# Side-chain changes in a minibinder against a family 19 glycoside hydrolase

The target was a glycoside hydrolase family 19 catalytic domain-containing protein from Archangiaceae.

Target sequence: MPNCSEMQATELLPHLNAAMLEADITTPQRQAAFLAELAFVTGQLNMLEEPDSGEQYEGREDLGNVRPGDGSRYKGRGPLLLTGRANYRAAGKALGIDLENNPELAVNPEVGFRVAAWYWNSRDLNQVADQGDFEEVTRRFIGRDTVLPRHMVFYRRALSMLAH

Starting binder sequence: MKEAFLRAAEKYRRFFTDYELAVLKAFIDNGQYKFAGIYIFMVIMKYSEENGHKDYGEAEKAFDEQLKAVS

Computed backbone of the complex, before any changes:
């Protein structure tokens, strides 16, 4: 009987690779930063949907969650854990996929990685990654002002592996 | 090259969940060996932290041994 984890792994890689090409994440600096962010957001690519209900996002105006039930409806999905009605609407508009009315589609690896690539580009992260400013990449990509020591160690090692 | 990665995964099997091993094997099957190595390092680093090691030097040493095994 196929393991659900094994099916997810074999589906993820083509779409991760396609997303990196789509966003021009093709240099060691860009790839190291992108992979470090995705690894920390998804728990080593393990999680494509937030396990909690999403009620903690209810009423969050900064996320556009202004209608009853929006917190759970627009909880984190995909390798970016895209969160919030406003973000689902913007991603959907950019990709030509009605994510606002069909948010569950963001769990699909093809859609989810395309969203990650779009989000990366929309924040100008290739330029920031080229400058070697991983703290700024982290701030723009996941909203943290500081980088955890483990996160920085991973980024530095990934960069070393890819550059050499 | 595949066999060296499989030996490394077997030597350090206790670090990996079934899912993490599947992701590693997928990178190997795709020939993405640099990404496979990066993923091994990430798994080893996570395991070290879960077991109370905040000095990631041990994770880097274990990773360097895996690099020698697969280079």
């Amino acid at each position: 009987m196929p393991n659900c984890s094994e099916m997810q792994a074999t589906e993820l890689l083509p779409h991760l690779n396609a997303a990196m090409l789509e966003a021009d994440i093709t240099t060691p600096q860009r790839q190291a930063a992108f992979l470090a962010e995705l690894a920390f957001v998804t728990g080593q690519l393990n999680m494509l949907e937030e396990p909690d209900s999403g009620e903690q996002y209810e009423g969050r105006e900064d996320l556009g969650n202004v209608r009853p039930g929006d917190g759970s409806r627009y909880k984190g999905r995909g390798p970016l854990l895209l969160t919030g009605r406003a973000n689902y609407r913007a991603a959907g508009k950019a990709l030509g996929i009605d994510l606002e009315n069909n948010p569950e589609l963001a769990v699909n690896p093809e859609v989810g990685f395309r969203v990650a690539a779009w989000y990366w580009n929309s924040r100008d992260l290739n330029q920031v990654a080229d400058q070697g400013d991983f703290e700024e990449v982290t701030r723009r990509f996941i909203g943290r002002d500081t980088v955890l020591p483990r996160h920085m160690v991973f980024y530095r090692r990934a960069l070393s592996m890819l550059a050499h | 090259m595949k066999e060296a990665f499989l030996r490394a995964a077997e030597k350090y099997r206790r670090f990996f969940t079934d899912y993490e091993l599947a992701v590693l094997k997928a990178f190997i099957d795709n020939g993405q060996y640099k990404f496979a190595g990066i993923y091994i390092f990430m798994v080893i680093m996570k395991y070290s932290e879960e077991n109370g090691h905040k000095d990631y030097g041990e994770a880097e040493k274990a990773f360097d041994e895996q690099l020698k095994a697969v280079s």

All structures were computed, and every effect on binding is a prediction that no experiment has checked.

## p.Met45Arg

The first candidate carried p.Met45Arg in helix 3, and its predicted binding was much weaker than that of the starting design, which remained the baseline. Methionine had rested against target Arg150, Val153 and Phe154, whereas the arginine variant could not be placed reliably. A positive charge probably suited neither the nonpolar surface nor the nearby target arginine.

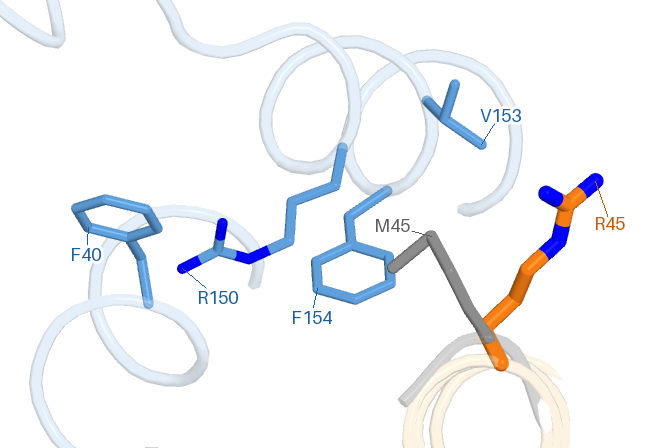
The p.Met45Arg change beside target Phe40, Arg150, Val153 and Phe154, with the old side chain gray, the new one orange and target residues blue. In every panel, a dashed line is a polar contact in that particular model; the description keeps to bonds found in a majority of the models.

## p.Met42Trp

With p.Met42Trp, also in helix 3, predicted binding became stronger. Methionine had touched target Ala39, Gln44 and Phe154; tryptophan kept Ala39 and Phe154 and exchanged Gln44 for Phe40 and Gly43. Its broad ring may have filled this site better, outweighing the loss of hydrogen bonds from binder Tyr19 and Tyr39 to the target backbone and of binder Phe27's contact with target Leu16. This candidate became the baseline.

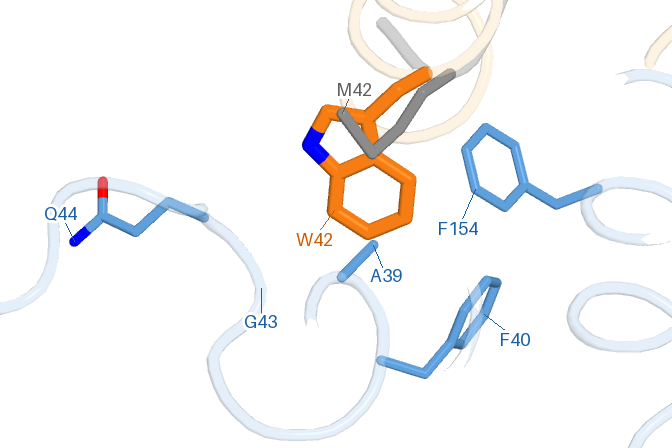
The p.Met42Trp change among target Ala39, Phe40, Gly43, Gln44 and Phe154.

## p.Met45Arg alongside Trp42

Repeated on the new baseline, p.Met45Arg again made predicted binding far weaker. Met45 had lain against target Arg150 and Phe154, and its replacement left no dependable model of the complex. Binder Trp42 apparently could not compensate for a charge here.

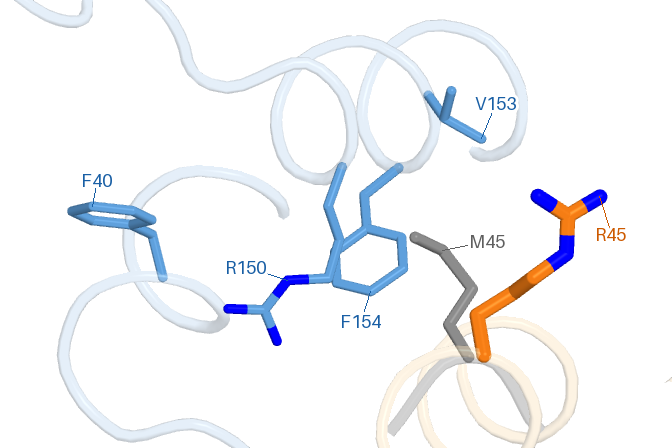
The p.Met45Arg change near target Phe40, Arg150, Val153 and Phe154.

## p.Ala26Gly

Predicted binding was much weaker after p.Ala26Gly in helix 2. Alanine's methyl group had met target Leu13, and without it the binder's placement became uncertain. Glycine both removes a nonpolar contact and tends to destabilize helices, so either effect could have contributed.

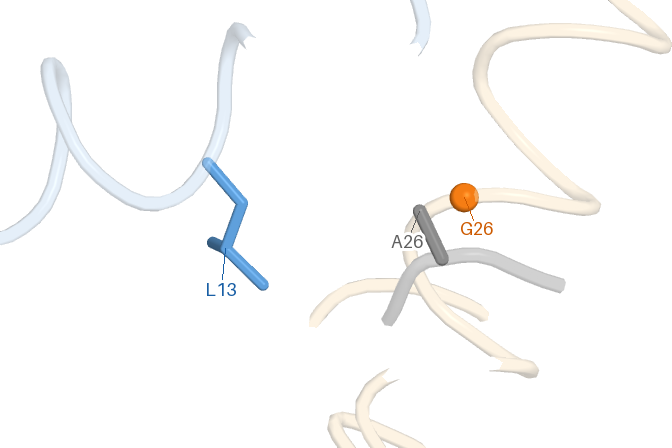
The p.Ala26Gly change opposite target Leu13.

## p.Ile38Glu

The helix 3 change p.Ile38Glu left predicted binding about the same and was not kept. Isoleucine had contacted target Phe154, Ala158, Met161 and Leu162. The binder now sat differently, with glutamate touching Phe154 and Ala158 and forming a salt bridge to target Arg157. That charge pairing may have offset the lost hydrophobic packing.

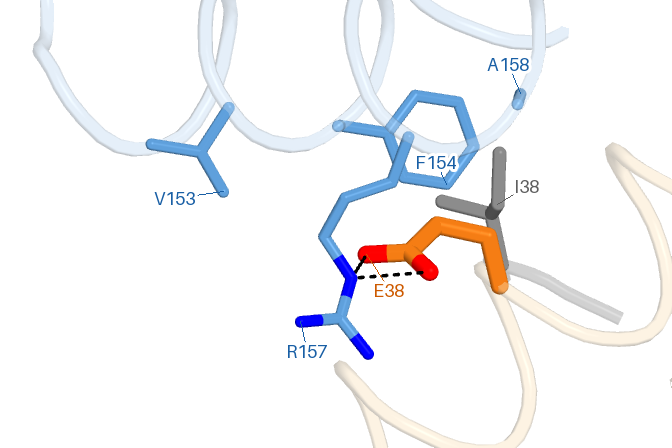
The p.Ile38Glu change near target Val153, Phe154, Arg157 and Ala158, with the old binder superimposed on the new pose.

## p.Phe35Asp

The candidate with p.Phe35Asp, in helix 3, was predicted to bind far more weakly. The phenyl ring had nestled among target Met20, Gln31, Leu35 and Leu162; with aspartate, no convincing arrangement emerged. A short carboxylate probably could neither fill this largely nonpolar site nor repay the cost of leaving water.

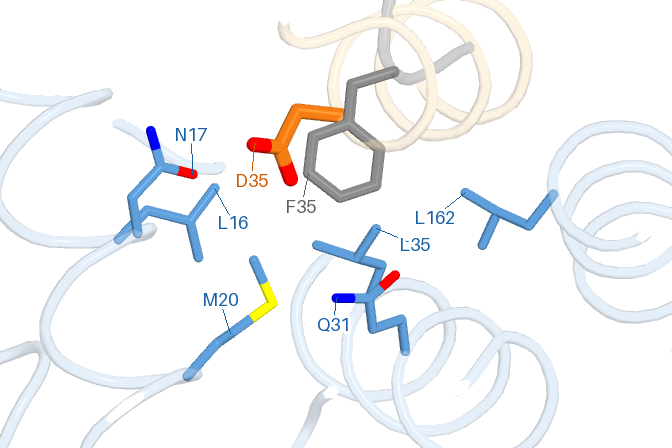
The p.Phe35Asp variant laid onto the earlier pose, near target Leu16, Asn17, Met20, Gln31, Leu35 and Leu162.

## p.Gly37Met

Adding a side chain to helix 3 through p.Gly37Met weakened predicted binding. Glycine had only grazed target Met161, while methionine packed against it. The contacts did not explain the decline, but showed that extra packing need not help.

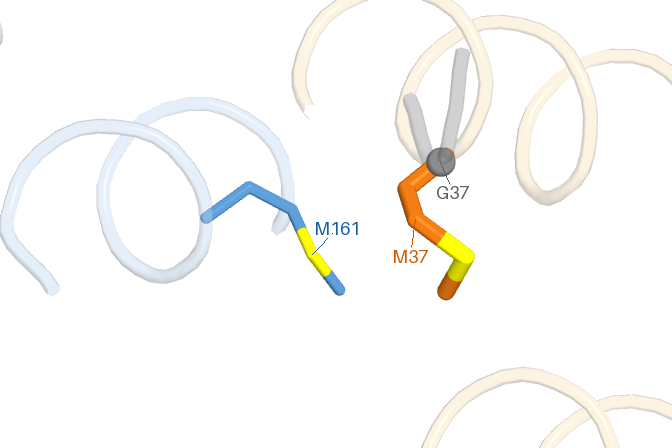
The p.Gly37Met change next to target Met161.

## p.Glu49Lys

The charge reversal p.Glu49Lys in helix 3 gave much weaker predicted binding. Glutamate had leaned on target Arg150 and formed a salt bridge with it; the lysine variant had no trustworthy placement. An attraction had presumably turned into a repulsion.

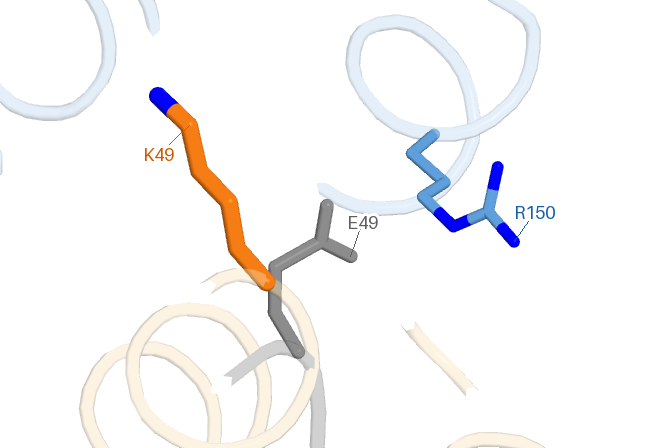
The p.Glu49Lys change beside target Arg150.

## p.Phe41Trp

Enlarging a helix 3 ring with p.Phe41Trp made predicted binding weaker. Both rings touched target Val153 and Arg157, but only phenylalanine reached Phe154. Binder Trp42 also lost target Gly43, and binder Met45 and Tyr56 lost target Arg150. The bulkier ring may have displaced its neighbors, at a cost that new hydrogen bonds from binder Tyr19 and Glu20 did not cover.

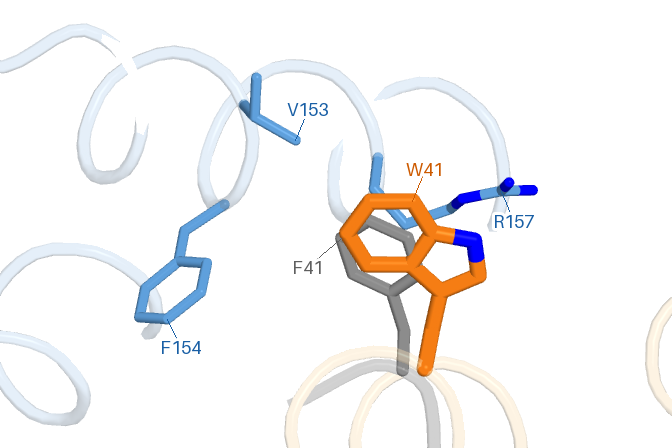
The p.Phe41Trp change with target Val153, Phe154 and Arg157.

## p.Val23Tyr

In helix 2, p.Val23Tyr led to weaker predicted binding. Tyrosine preserved valine's contact with target Ala9 and added a hydrogen bond to the backbone of target Leu45. In helix 4, however, binder Tyr56 parted from target Arg150, and binder Phe63 from target Arg157 and Met161. Accommodating the ring perhaps cost more there than it gained locally.

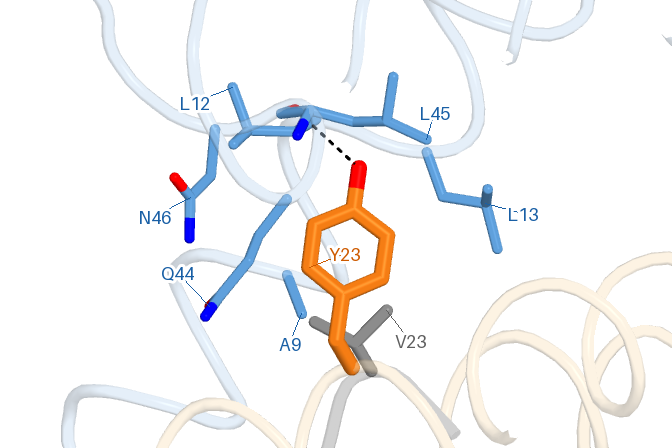
The p.Val23Tyr change among target Ala9, Leu12, Leu13, Gln44, Leu45 and Asn46.

## p.Gln66Arg

Predicted binding was weaker with p.Gln66Arg in helix 4. Neither side chain touched the target consistently. Elsewhere, binder Asn30 and Gln32 gained contact with target Leu13, while Gln32 lost its hydrogen bond to target Asn17. Any effect was probably indirect, and its cause remained unclear.

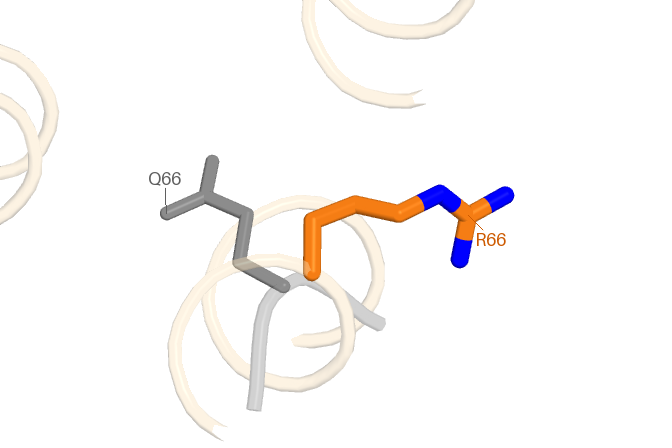
The p.Gln66Arg change, with the old binder overlaid on the new pose and no target residue near enough to draw.

## p.Leu67Lys

The helix 4 change p.Leu67Lys made predicted binding much stronger. Leucine had touched target Met161; lysine retained that contact, reached target His164 and hydrogen-bonded to target Ser160. Its hydrocarbon stem and polar tip plausibly suited this mixed surface.

Elsewhere, binder Tyr19, Lys46 and Phe63 gained target Cys4, Gln44 and Ser160, respectively, while binder Val23 lost target Ala9, and binder Met45 and Tyr56 lost target Arg150. This candidate, p.Met42Trp/p.Leu67Lys, became the baseline.

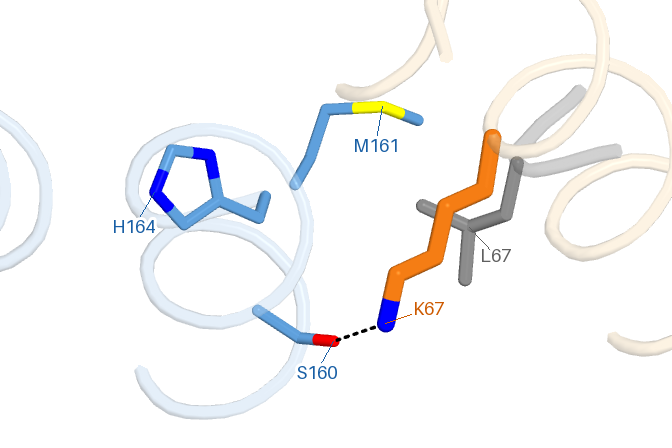
The p.Leu67Lys change beside target Ser160, Met161 and His164.

## p.Gln66Leu

With p.Gln66Leu in helix 4, predicted binding was essentially unchanged, and the baseline stood. Glutamine and leucine alike only brushed target Met161, so the added hydrophobicity probably had little to act on. Binder Val23 regained target Ala9 as binder Tyr19 lost target Cys4.

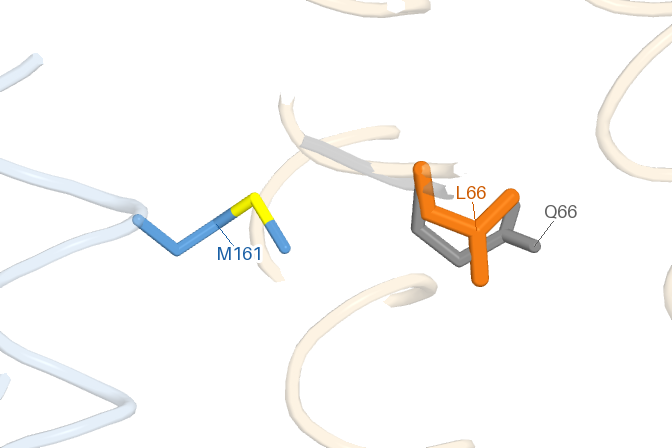
The p.Gln66Leu change near target Met161.

## p.Thr17Gln

The loop change p.Thr17Gln made no clear difference to predicted binding and was not adopted. Despite its greater length, glutamine skimmed target Asn46 just as threonine had. Binder Tyr19 lost contact with target Cys4 and Ala9 without an evident penalty.

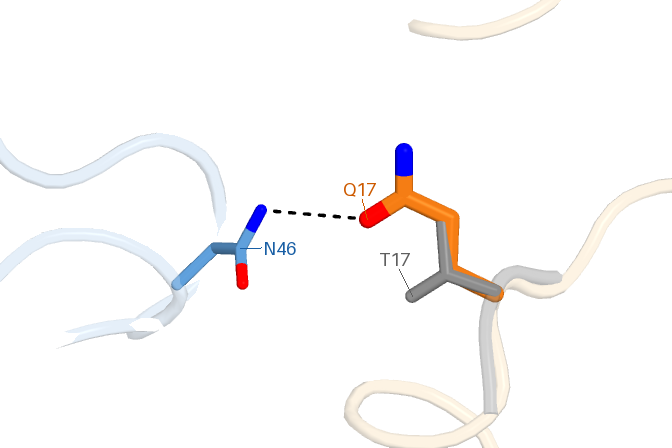
The p.Thr17Gln change near target Asn46.

## p.Ala26Trp

Predicted binding held roughly steady with p.Ala26Trp in helix 2, so alanine stayed. Tryptophan maintained alanine's contacts with target Thr10 and Leu13 and extended to Pro14. Together with the glycine result, this suggested that the position needed a side chain, but that a methyl group was enough.

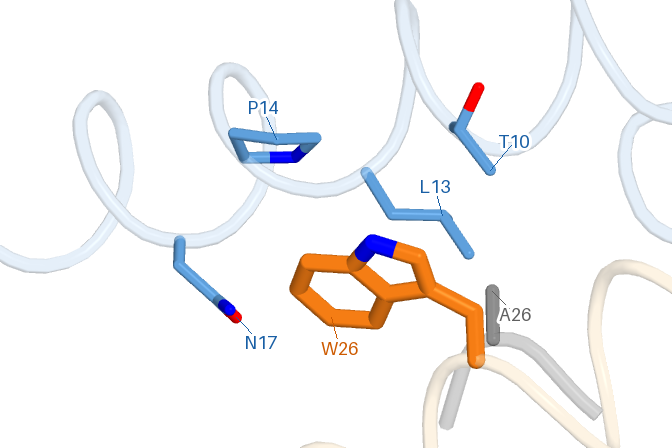
The p.Ala26Trp change with target Thr10, Leu13, Pro14 and Asn17.

## p.Ser71Arg

At the binder's C-terminus, p.Ser71Arg left predicted binding much as it was and was not carried forward. Neither residue made lasting contact with the target, so the new charge apparently found no partner there.

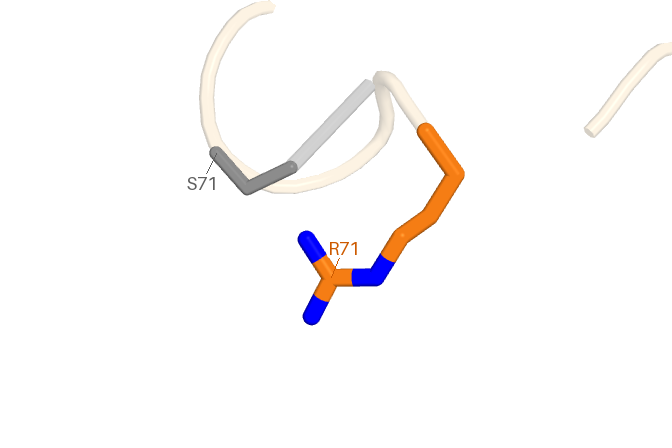
The p.Ser71Arg change, with the old binder overlaid on the new pose and no target residue within drawing range.

## p.Ile38Asp

The candidate carrying p.Ile38Asp in helix 3 had far weaker predicted binding. Isoleucine had sat against target Ala158, Met161 and Leu162; the binder now shifted, and aspartate held no stable contact. Glutamate had been tolerated on the previous baseline, so charge alone seemed an incomplete explanation. Aspartate may have been too short to pack or to reach target Arg157, and it also favors helices less.

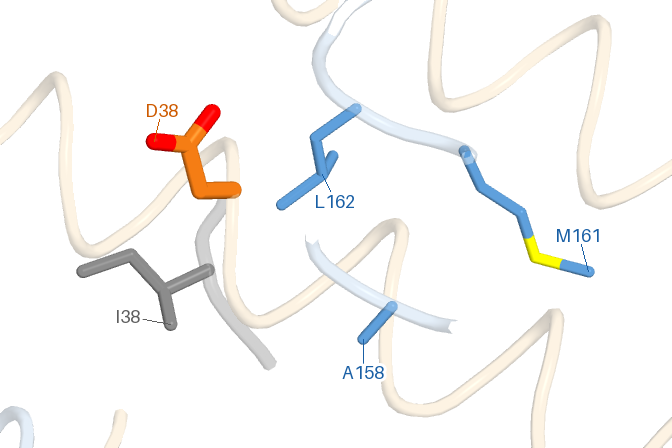
The p.Ile38Asp change near target Ala158, Met161 and Leu162.

## The resulting design: p.Met42Trp/p.Leu67Lys

The best design overall carried p.Met42Trp/p.Leu67Lys. Its interface was modeled with confidence, and its predicted binding was much stronger than the starting design's.

Final binder sequence: MKEAFLRAAEKYRRFFTDYELAVLKAFIDNGQYKFAGIYIFWVIMKYSEENGHKDYGEAEKAFDEQKKAVS

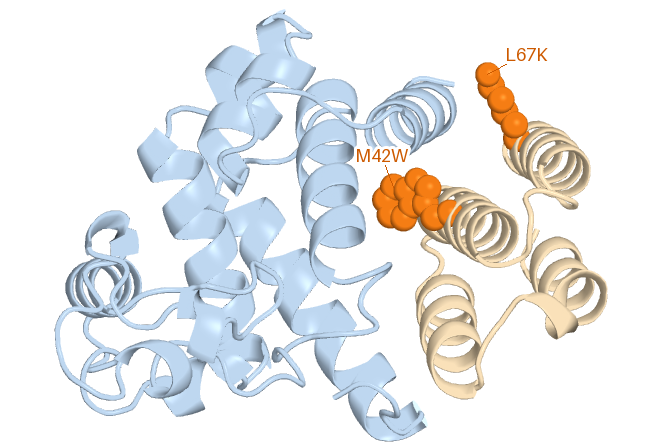
The final complex, with the target pale blue, the binder pale orange and the p.Met42Trp/p.Leu67Lys side chains as orange spheres.

## What the predictions favored against this target

The predictions favored a hydrophobic face on binder helix 3. Phe35 covered target Met20, Leu35 and Leu162, while Trp42 finally lay against target Leu35, Ala36, Ala39 and Phe154 and hydrogen-bonded to the Phe154 backbone. Binder Ile38, Phe41 and Met45 extended this face along the target helix running through Val153 to Leu162. Size preferences were local: tryptophan outperformed methionine at position 42 but fell behind phenylalanine at 41.

Around that face, the models preferred a negative charge at binder position 49, opposite target Arg150, and lysine's long, polar-tipped chain at 67, beside target Ser160, Met161 and His164. On helix 2, alanine sufficed at 26, against target Leu13. Binder Tyr19, Glu20, Gln32 and Tyr39 supplied hydrogen bonds, and Glu60 paired with target Arg157, though none of these was varied.

The binder residues to avoid most, by these predictions, were arginine at 45, lysine at 49, aspartate at 35 or 38, and glycine at 26. Tyrosine at 23, methionine at 37 and arginine at 66 carried smaller penalties.